The target is the sugar fermentation stimulation protein C-terminal domain-containing protein from Enterococcus, and the sequence used may be one domain of it. The binder is a nanobody of 119 residues, and both chains are numbered sequentially from their first residue. Every structure here is a computed model, and every verdict on binding is a prediction drawn from scoring that modelled interface, not a measurement.

Target sequence: METAAGQKAFVEVKGMTLENKAIGAFPDAPTLRGLKHVGELAYAAQDGYAAYVLFIAQFEHLHFATIHEEMQPALADMVRHAQQSGVQILAYNCQVTADEVTVKQAIPFDVAIPFEDPIQ

Starting binder sequence: QVQLVESGGGLVQAGGSLRLSCAASGSVSNILSMGWYRQAPGKQRELVAAISSDGTRVYADSVKGRFTISRDNAKNTVYLQMNSLKPGDTAVYYCNLYLTVLGITYRYWGQGTQVTVSS

Backbone model:
């Protein structure tokens, strides 16, 4: 993928399927692949490439997005490292119908936002 | 081109109250959320509270029940009412804003205001 200026960009798209109290979170289970991909994006950003994580929340009414740190603390740490390295993390709500899921609007992403897992 | 100006910090005795304000100006269309973070010397900056444009509120566990975040959408201003203050609340408090331009989210910080809680 390339930016408008012709720079190569690395993009990782992740589904965000957890929600509680209008807060979305990733992951819903520990993911070694997800951890590896975020780490690779951090290396790409350090090397001067544009690097993005796009969280696509399959919900219409989320107002914040975060990492489920209790589910996977190493991922939360890697995400903090990636942002410090220049990775941009973007999150979006979707409009959901019986037949379609379409991106609706941007929502803030911040690892510091706590997520309360409704399932203990 | 976004400016955040905090006010309302100061020195207060434990058990007391303060109200912080933060006004956003400049190119501030499409605000997604405003909030407060704090940083004590030698500590990492941590979330205190955030409020989305529709009024959804988030609080750090350490301040739940004591602090209340609110906003005035017409003035692009966020407030933090801090009650039952403890010495551990001593920190520089930073206003924070998220907005979107053409689908890209941007984050801005204020200059910070000192809150000192004496025992």
């Amino acid at each position: 993928m390339e930016t408008a200026a012709g720079q190569k960009a690395f993009v990782e798209v992740k589904g965000m399927t957890l929600e509680n109290k209008a807060i979305g979170a990733f992951p819903d289970a520990p993911t070694l692949r997800g951890l590896k991909h975020v780490g690779e994006l951090a290396y790409a950003a350090q090397d001067g490439y544009a690097a993005y994580v796009l969280f696509i929340a399959q919900f219409e009414h989320l107002h914040f997005a975060t990492i489920h740190e209790e589910m996977q603390p190493a991922l939360a740490d890697m995400v903090r490292h990636a942002q410090q390295s220049g990775v941009q993390i973007l999150a979006y709500n979707c409009q959901v119908t019986a037949d379609e899921v379409t991106v609706k609007q941007a929502i803030p992403f911040d690892v510091a936002i706590p997520f309360e897992d409704p399932i203990q | 081109q976004v400016q955040l100006v905090e006010s309302g910090g100061g020195l207060v005795q434990a058990g007391g109250s303060l109200r912080l304000s933060c006004a956003a100006s400049g190119s501030v269309s499409n605000i997604l959320s405003m909030g407060w973070y704090r940083q004590a010397p030698g500590k990492q900056r941590e979330l205190v509270a955030a409020i989305s444009s529709d009024g959804t509120r988030v609080y750090a566990d350490s301040v739940k029940g004591r602090f209340t975040i609110s906003r005035d959408n017409a003035k692009n201003t966020v407030y933090l009412q801090m009650n039952s203050l403890k010495p551990g609340d001593t920190a520089v408090y930073y206003c924070n804003l998220y907005l979107t331009v053409l689908g890209i989210t941007y984050r801005y910080w204020g200059q910070g205001t000192q809150v000192t809680v004496s025992s």

The site combined a greasy surface with a few polar anchors. On the target, I23 and F64 lay in strands, while H63, the run from A106 to D110, A112 to P114, and E116 lay in loops. In the starting model, binder CDR2 covered target H63, F64, I23 and P114, with S52, T56 and V58 against F64 and D54 hydrogen-bonded to H63. CDR1 placed L32 on target A106 to P108 and S33 on F64. CDR3 reached target P108, F109 and D110 through Y98, paired R107 with D110 in a salt bridge, and used the backbone of G103 to hydrogen-bond to Y92. From the framework, L47 met target A112 and I113, Y37 hydrogen-bonded to D110, and K64 formed a salt bridge with E116.

The first design changed Y to W at position 98, in CDR3. Y98 had rested on target P108 and hydrogen-bonded to D110 and to the backbone of F109. With W98 in place, the binder was predicted to bind the target better, so the change was carried forward. W98 kept the contact with P108 but lost both hydrogen bonds. The larger aromatic surface against proline probably made up for them.

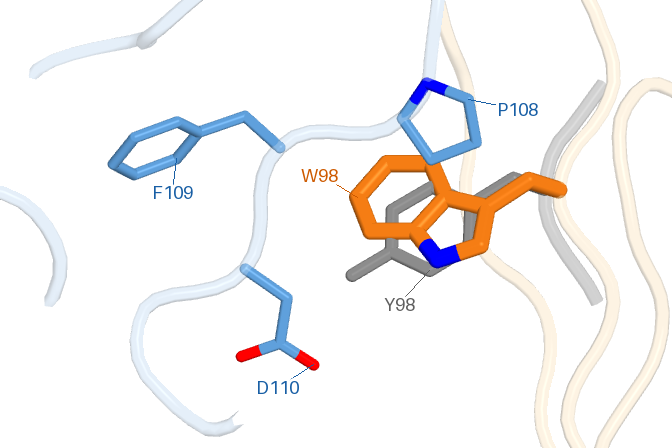
Binder position 98 with Y98 in gray and W98 in orange, beside target residues P108, F109 and D110 in blue. These views use one predicted model apiece and draw its polar contacts as dashes; the text goes by what most predictions agree on, which may be fewer bonds.

The next design changed W to L at the same position, where W98 sat against target P108. Should the binder carry L98, its affinity for the target was predicted to fall, and W98 stayed. L98 still touched P108, and neighbouring L32, S33 and T56 shifted their contacts. Leucine is smaller and not aromatic, which may be why it covered the proline less well.

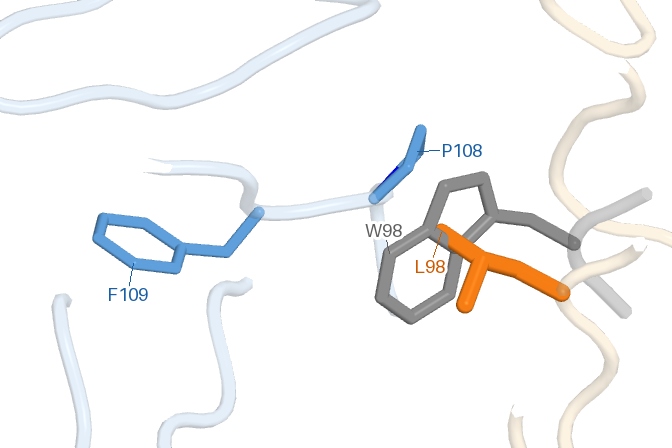
W to L at binder position 98, with target residues P108 and F109.

Three changes then came together: T to N at position 56 in CDR2, and T to G at 105 and R to Y at 107 in CDR3. T56 had only brushed target K21, A22, H63 and F64, T105 rested on A106, and R107 held the salt bridge with D110. Against the target, the trio was predicted to be strongly unfavorable, and it was dropped. The model no longer placed these residues with confidence. Tyrosine cannot replace arginine's positive charge opposite D110, a likely contributor, though the three effects cannot be separated.

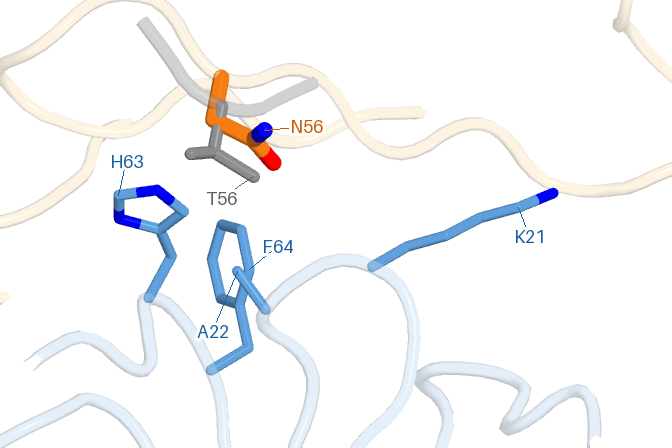
T to N at binder position 56, with target residues K21, A22, H63 and F64.

A single change followed in CDR2, I to V at position 51, where I51 made only marginal contact with target F64. After it, the binder was predicted to bind as before, and the current lead was kept unchanged. V51 made the same slight contact. The two side chains are both aliphatic and close in size, which probably explains the tie.

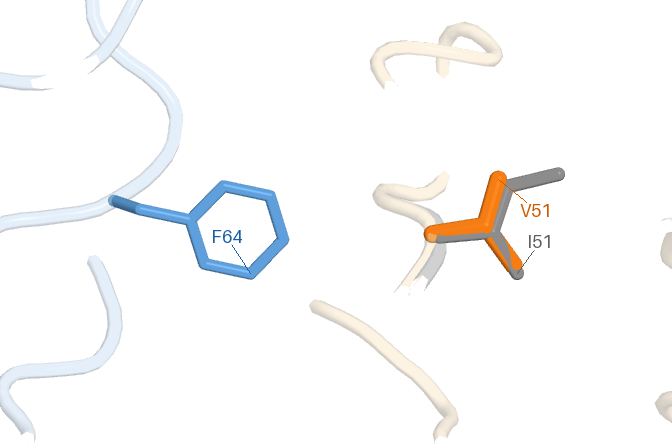
I to V at binder position 51, with target residue F64.

Another design combined I to M at position 51, D to N at 54 and W to V at 98. I51 grazed target F64, D54 hydrogen-bonded to H63, and W98 lay on P108. For this variant, the interface with the target was predicted to bind worse, and none of the changes was kept. N54 still touched H63 but without the hydrogen bond, which T56 now made instead, while V98 stayed on P108. The smaller, non-aromatic V98 may have hurt, as L98 seemed to, but the shares of the three changes are unknown.

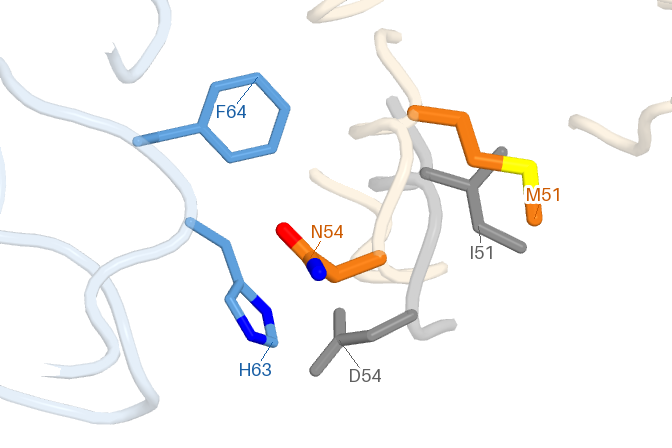
I to M at binder position 51 and D to N at 54, with target residues H63 and F64.

The following design brought new side chains to three positions: S to F at 52, T to V at 56 and T to Y at 105. S52 had packed against target H63 and F64, T56 made slight contact around them, and T105 touched A106. The predicted affinity class was severely compromised, and the current lead stood. No dependable placement emerged for the new side chains. The two large aromatics may have been too big for their places, but nothing here tells the three changes apart.

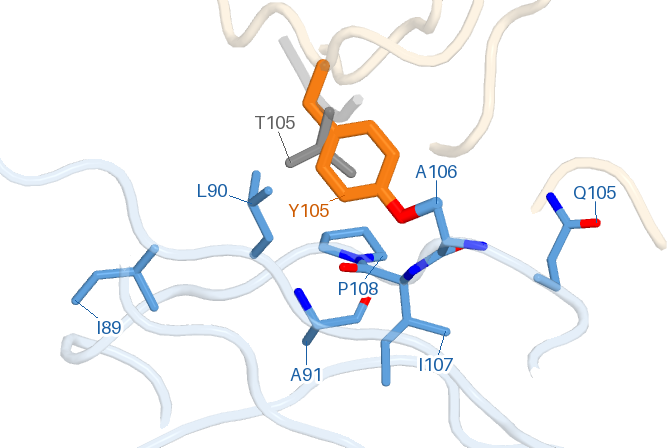
T to Y at binder position 105, with target residues I89, L90, A91, Q105, A106, I107 and P108.

Position 98 was changed again, this time from W to I, with target P108 as the old contact. With I98 in place, the binder was predicted to bind the target far worse, and W98 remained. I98 still reached P108, but V58 lost its contact with P114 and T105 lost A106. The loss of aromatic surface is again a reasonable explanation, though the contacts do not show why I98 fared worse than L98.

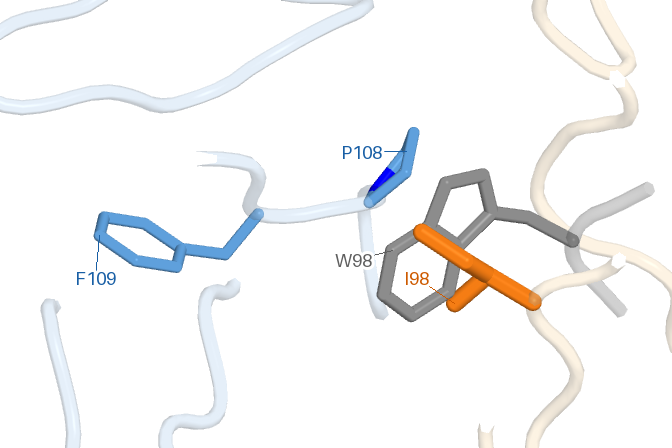
W to I at binder position 98, with target residues P108 and F109.

The next design changed T to P at position 56, V to P at 58 and L to R at 102. T56 made marginal contact with target K21, A22, H63 and F64; V58 packed on I23, F64 and P114; L102, in CDR3, had no steady contact. Should the binder carry all three, its affinity for the target was predicted to rise, and all three joined the current lead. P56 now rested on A22, I23, H63 and F64, and P58 added I113 to the contacts of V58. S52 gained a hydrogen bond to H63 as D54 lost its own. Two nonpolar prolines suit this greasy patch, a likely source of the gain, but no variant separated them from each other or from R102, which still had no steady contact.

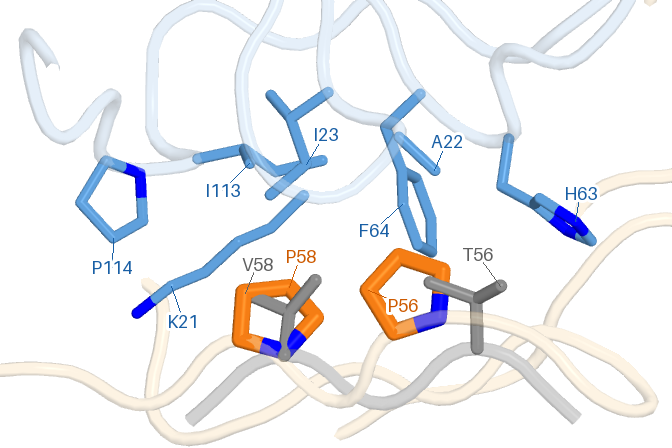
T to P at binder position 56 and V to P at 58, with target residues K21, A22, I23, H63, F64, I113 and P114.

On this new lead, W was changed to D at position 98, again removing the aromatic side chain from target P108. The pairing of D98 with the target was predicted to be strongly unfavorable, and W98 was retained. The model gave no trustworthy placement for D98. A small, charged side chain is probably a poor substitute for a large aromatic one against proline.

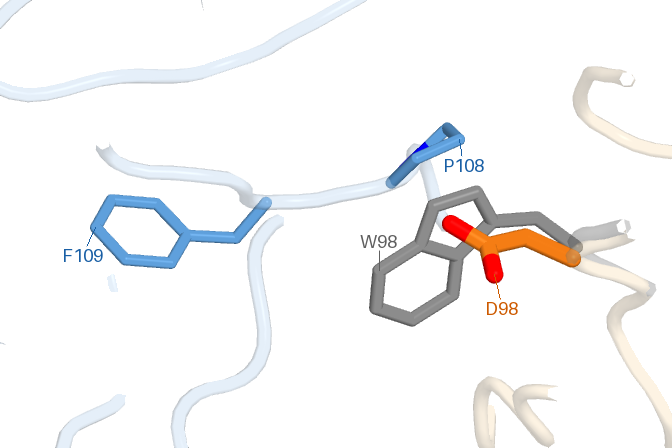
W to D at binder position 98, laid onto the earlier design's pose, with target residues P108 and F109.

In CDR1, L was changed to F at position 32, where L32 touched target I107 and P108. After this change, the binder was predicted to bind more loosely, and L32 was kept. F32 actually touched more of the target, adding H63 and Q105, while T105 moved from A106 to P108. The contacts do not explain the loss.

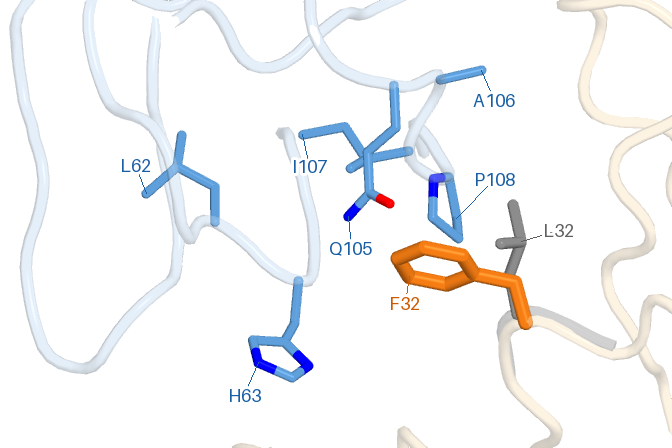
L to F at binder position 32, with target residues L62, H63, Q105, A106, I107 and P108.

Three changes were then made at once: S to W at position 52, P to V at 56 and R to Y at 107. S52 hydrogen-bonded to target H63 and packed on H63 and F64, P56 lay across A22, I23, H63 and F64, and R107 held its salt bridge with D110. For this variant, the interface with the target was predicted to bind far worse, and the lead was unchanged. None of the three new residues had a reliable position. Losing the arginine's charge opposite D110 probably mattered, but so might the other two changes.

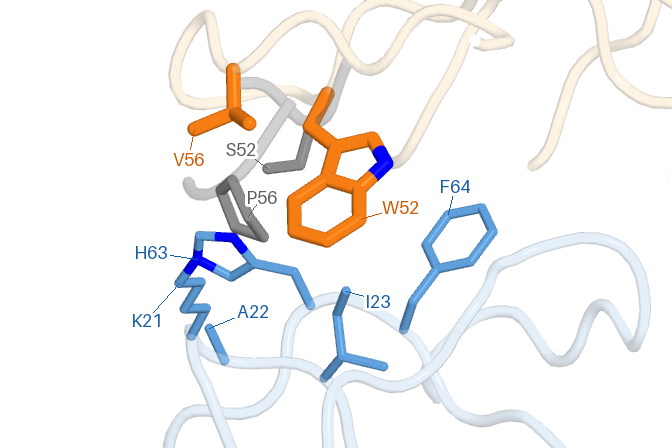
S to W at binder position 52 and P to V at 56, with target residues K21, A22, I23, H63 and F64.

A single CDR1 change, S to D at position 33, replaced a small side chain that rested on target F64. The predicted affinity class was compromised, and S33 stayed. D33 touched both F64 and P108, while L32 lost I107 and T105 lost A106. Setting a negative charge against two nonpolar residues is the likely cost.

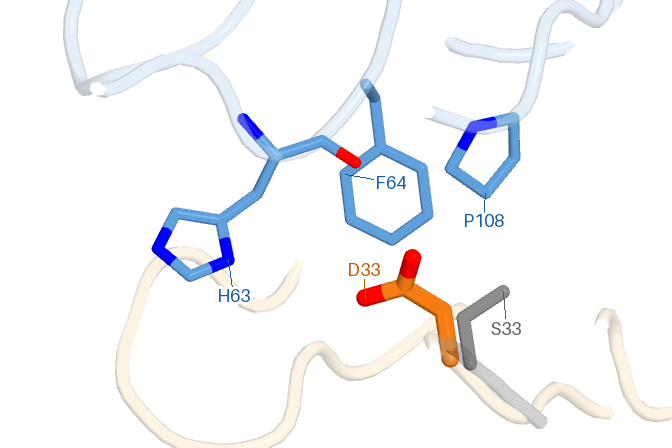
S to D at binder position 33, with target residues H63, F64 and P108.

P was next changed to L at position 58, alone, where P58 packed on target I23, F64, I113 and P114. With L58 in place, the binder was predicted to bind the target far worse, and P58 was kept. L58 held all but P114, yet P56 lost I23 and F64, L47 lost A112, and binder D61 came close to the like-charged E116. That repulsion may have added to the loss. Leucine is also nonpolar, so greasiness alone was not enough here.

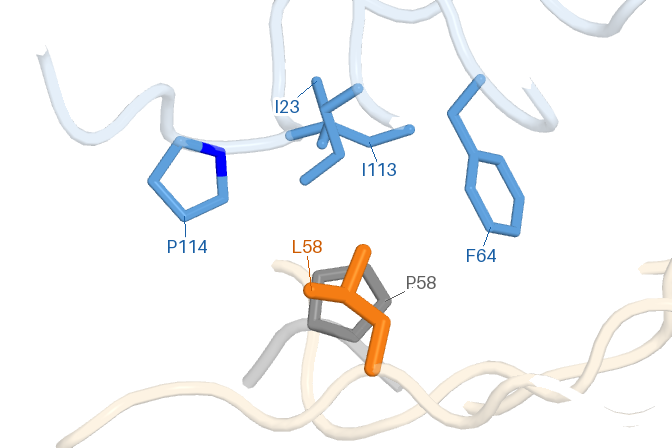
P to L at binder position 58, with target residues I23, F64, I113 and P114.

Another design joined D to Y at position 54, P to T at 56 and T to S at 105. D54 barely met target H63, P56 covered A22, I23, H63 and F64, and T105 rested on A106. Should the binder carry this set, its affinity for the target was predicted to fall sharply, and it was not adopted. Y54 packed on H63, and T56 hydrogen-bonded to H63 but no longer reached A22 or I23. S105 made only slight contacts. Swapping proline for a more polar threonine may have weakened the greasy contact, though the changes cannot be judged singly.

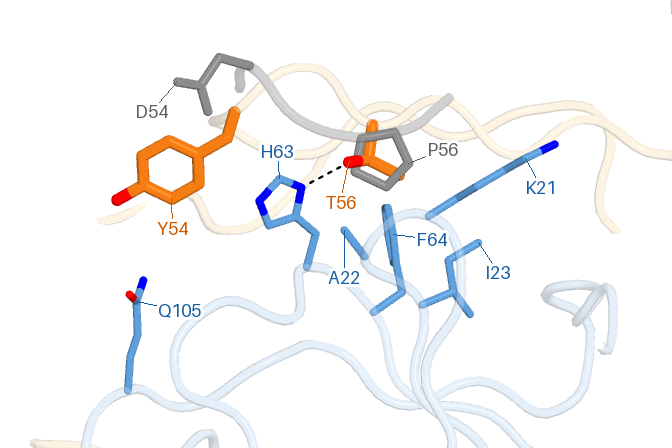
D to Y at binder position 54 and P to T at 56, with target residues K21, A22, I23, H63, F64 and Q105.

In CDR3, I was changed to Y at position 104, where I104 lightly touched target Q88, L90 and Y92. Y104 against the target was predicted to be unfavorable, and I104 was kept. The new side chain packed more firmly on L90, so the contacts leave the loss unexplained.

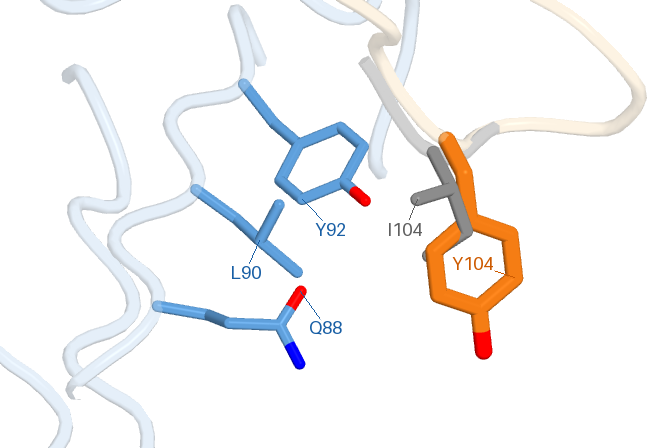
I to Y at binder position 104, with target residues Q88, L90 and Y92.

The next set was P to E at position 56, G to L at 103 and R to Q at 107. P56 covered target A22, I23, H63 and F64, the backbone of G103 hydrogen-bonded to Y92, and R107 paired with D110. After these changes, the binder was predicted to bind far more loosely, and the lead stood. E56 kept only H63 and F64, and L103 kept the backbone hydrogen bond while adding packing on Y92. Uncharged Q107 could not form a salt bridge and merely grazed D110, a probable part of the loss, if not a separable one.

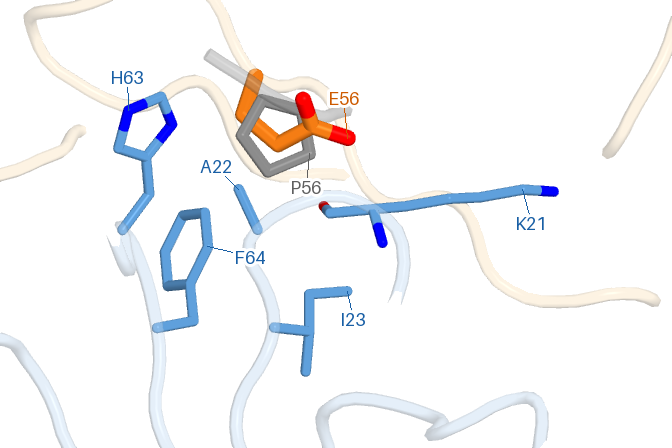
P to E at binder position 56, with target residues K21, A22, I23, H63 and F64.

P to M at position 56 was then combined with W to V at 98 and I to Y at 104. P56 had touched target A22, I23, H63 and F64, W98 had touched P108, and I104 had lightly met Q88, L90 and Y92. The interface with the target was predicted to bind far worse, and nothing was carried forward. The model placed none of the three with confidence. Losing the aromatic at 98 is a plausible factor, in line with the other changes there, but its share is unknown.

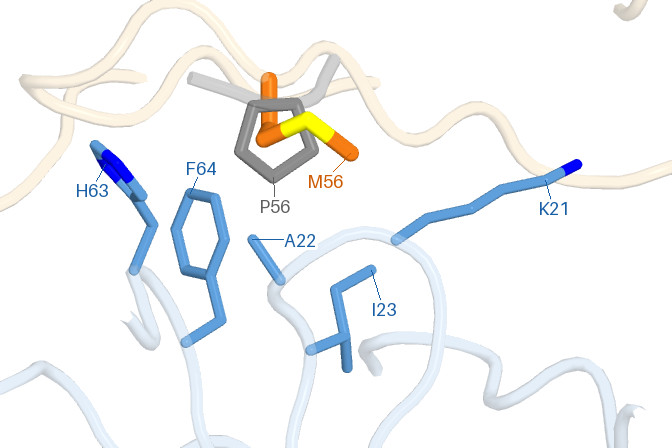
P to M at binder position 56, laid onto the earlier design's pose, with target residues K21, A22, I23, H63 and F64.

Another design changed P to F at position 58, Y to H at 59 and T to S at 100. P58 packed on target I23, F64, I113 and P114, Y59 lightly touched P114, and T100 grazed A106. The predicted affinity class was severely compromised, and P58, Y59 and T100 stayed. F58 held only P114, H59 had no steady contact, and S100 grazed A106 as before. S52 also lost F64, and D61 again came near E116. The larger phenylalanine probably fitted this patch poorly, though it was not tested alone.

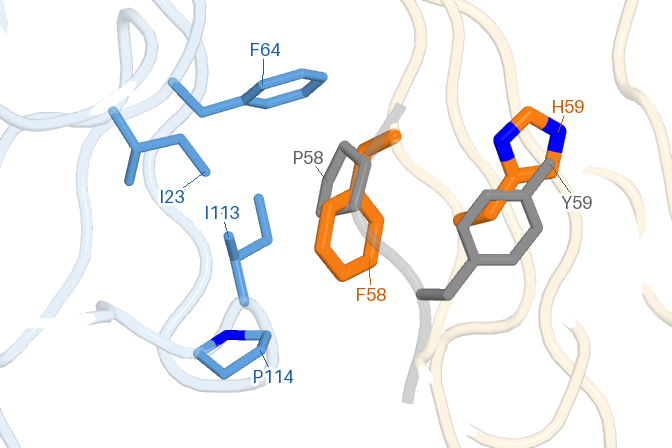
P to F at binder position 58 and Y to H at 59, with target residues I23, F64, I113 and P114.

The best design overall was therefore the lead carrying W98, P56, P58 and R102, predicted to bind better than the starting binder, with moderate confidence in its modelled interface.

Final binder sequence: QVQLVESGGGLVQAGGSLRLSCAASGSVSNILSMGWYRQAPGKQRELVAAISSDGPRPYADSVKGRFTISRDNAKNTVYLQMNSLKPGDTAVYYCNLWLTVRGITYRYWGQGTQVTVSS

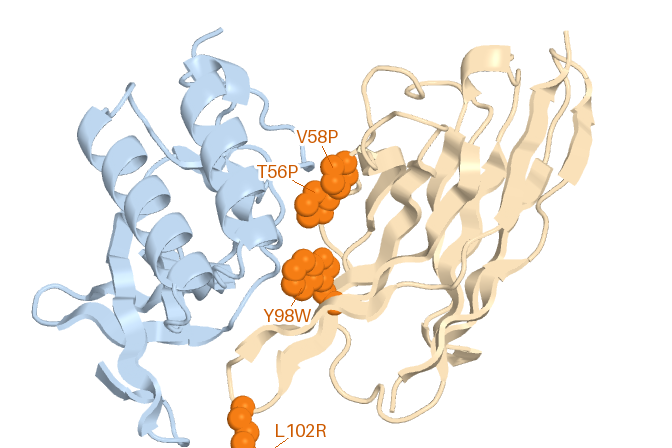
The whole final complex, with the target in pale blue, the binder in pale orange, and the side chains that differ from the start as orange spheres.

For this target, the predictions favor a large aromatic at binder position 98, against target P108. W was preferred to Y despite losing hydrogen bonds, L and I were each worse alone, D was far worse, and V appeared only in losing combinations. They also favor proline at 58, over the patch formed by target I23, F64, I113 and P114: L alone was far worse, and F was tried only in a combination that fared far worse. Proline at 56 looks helpful beside it, but it arrived with other changes and was only ever replaced alongside others, so its own value is unproven. The same applies to R102, whose benefit, if any, the contacts do not show.

Elsewhere, the predictions favor a small, uncharged S at 33 over D, L at 32 over F, and I at 104 over Y. I and V looked interchangeable at 51, at least before the prolines arrived. A positive charge at 107, opposite target D110, is worth keeping, since every set that removed it was far worse, though never by that change alone. Keeping S at 52 and T at 105 is also the cautious choice, because their replacements appeared only in losing combinations. The K64 salt bridge with target E116 was never tested, but it makes chemical sense to preserve it and to keep negative charge away from E116. Above all, more contact did not reliably mean better predicted binding: F32 and Y104 both gained packing and still lost ground.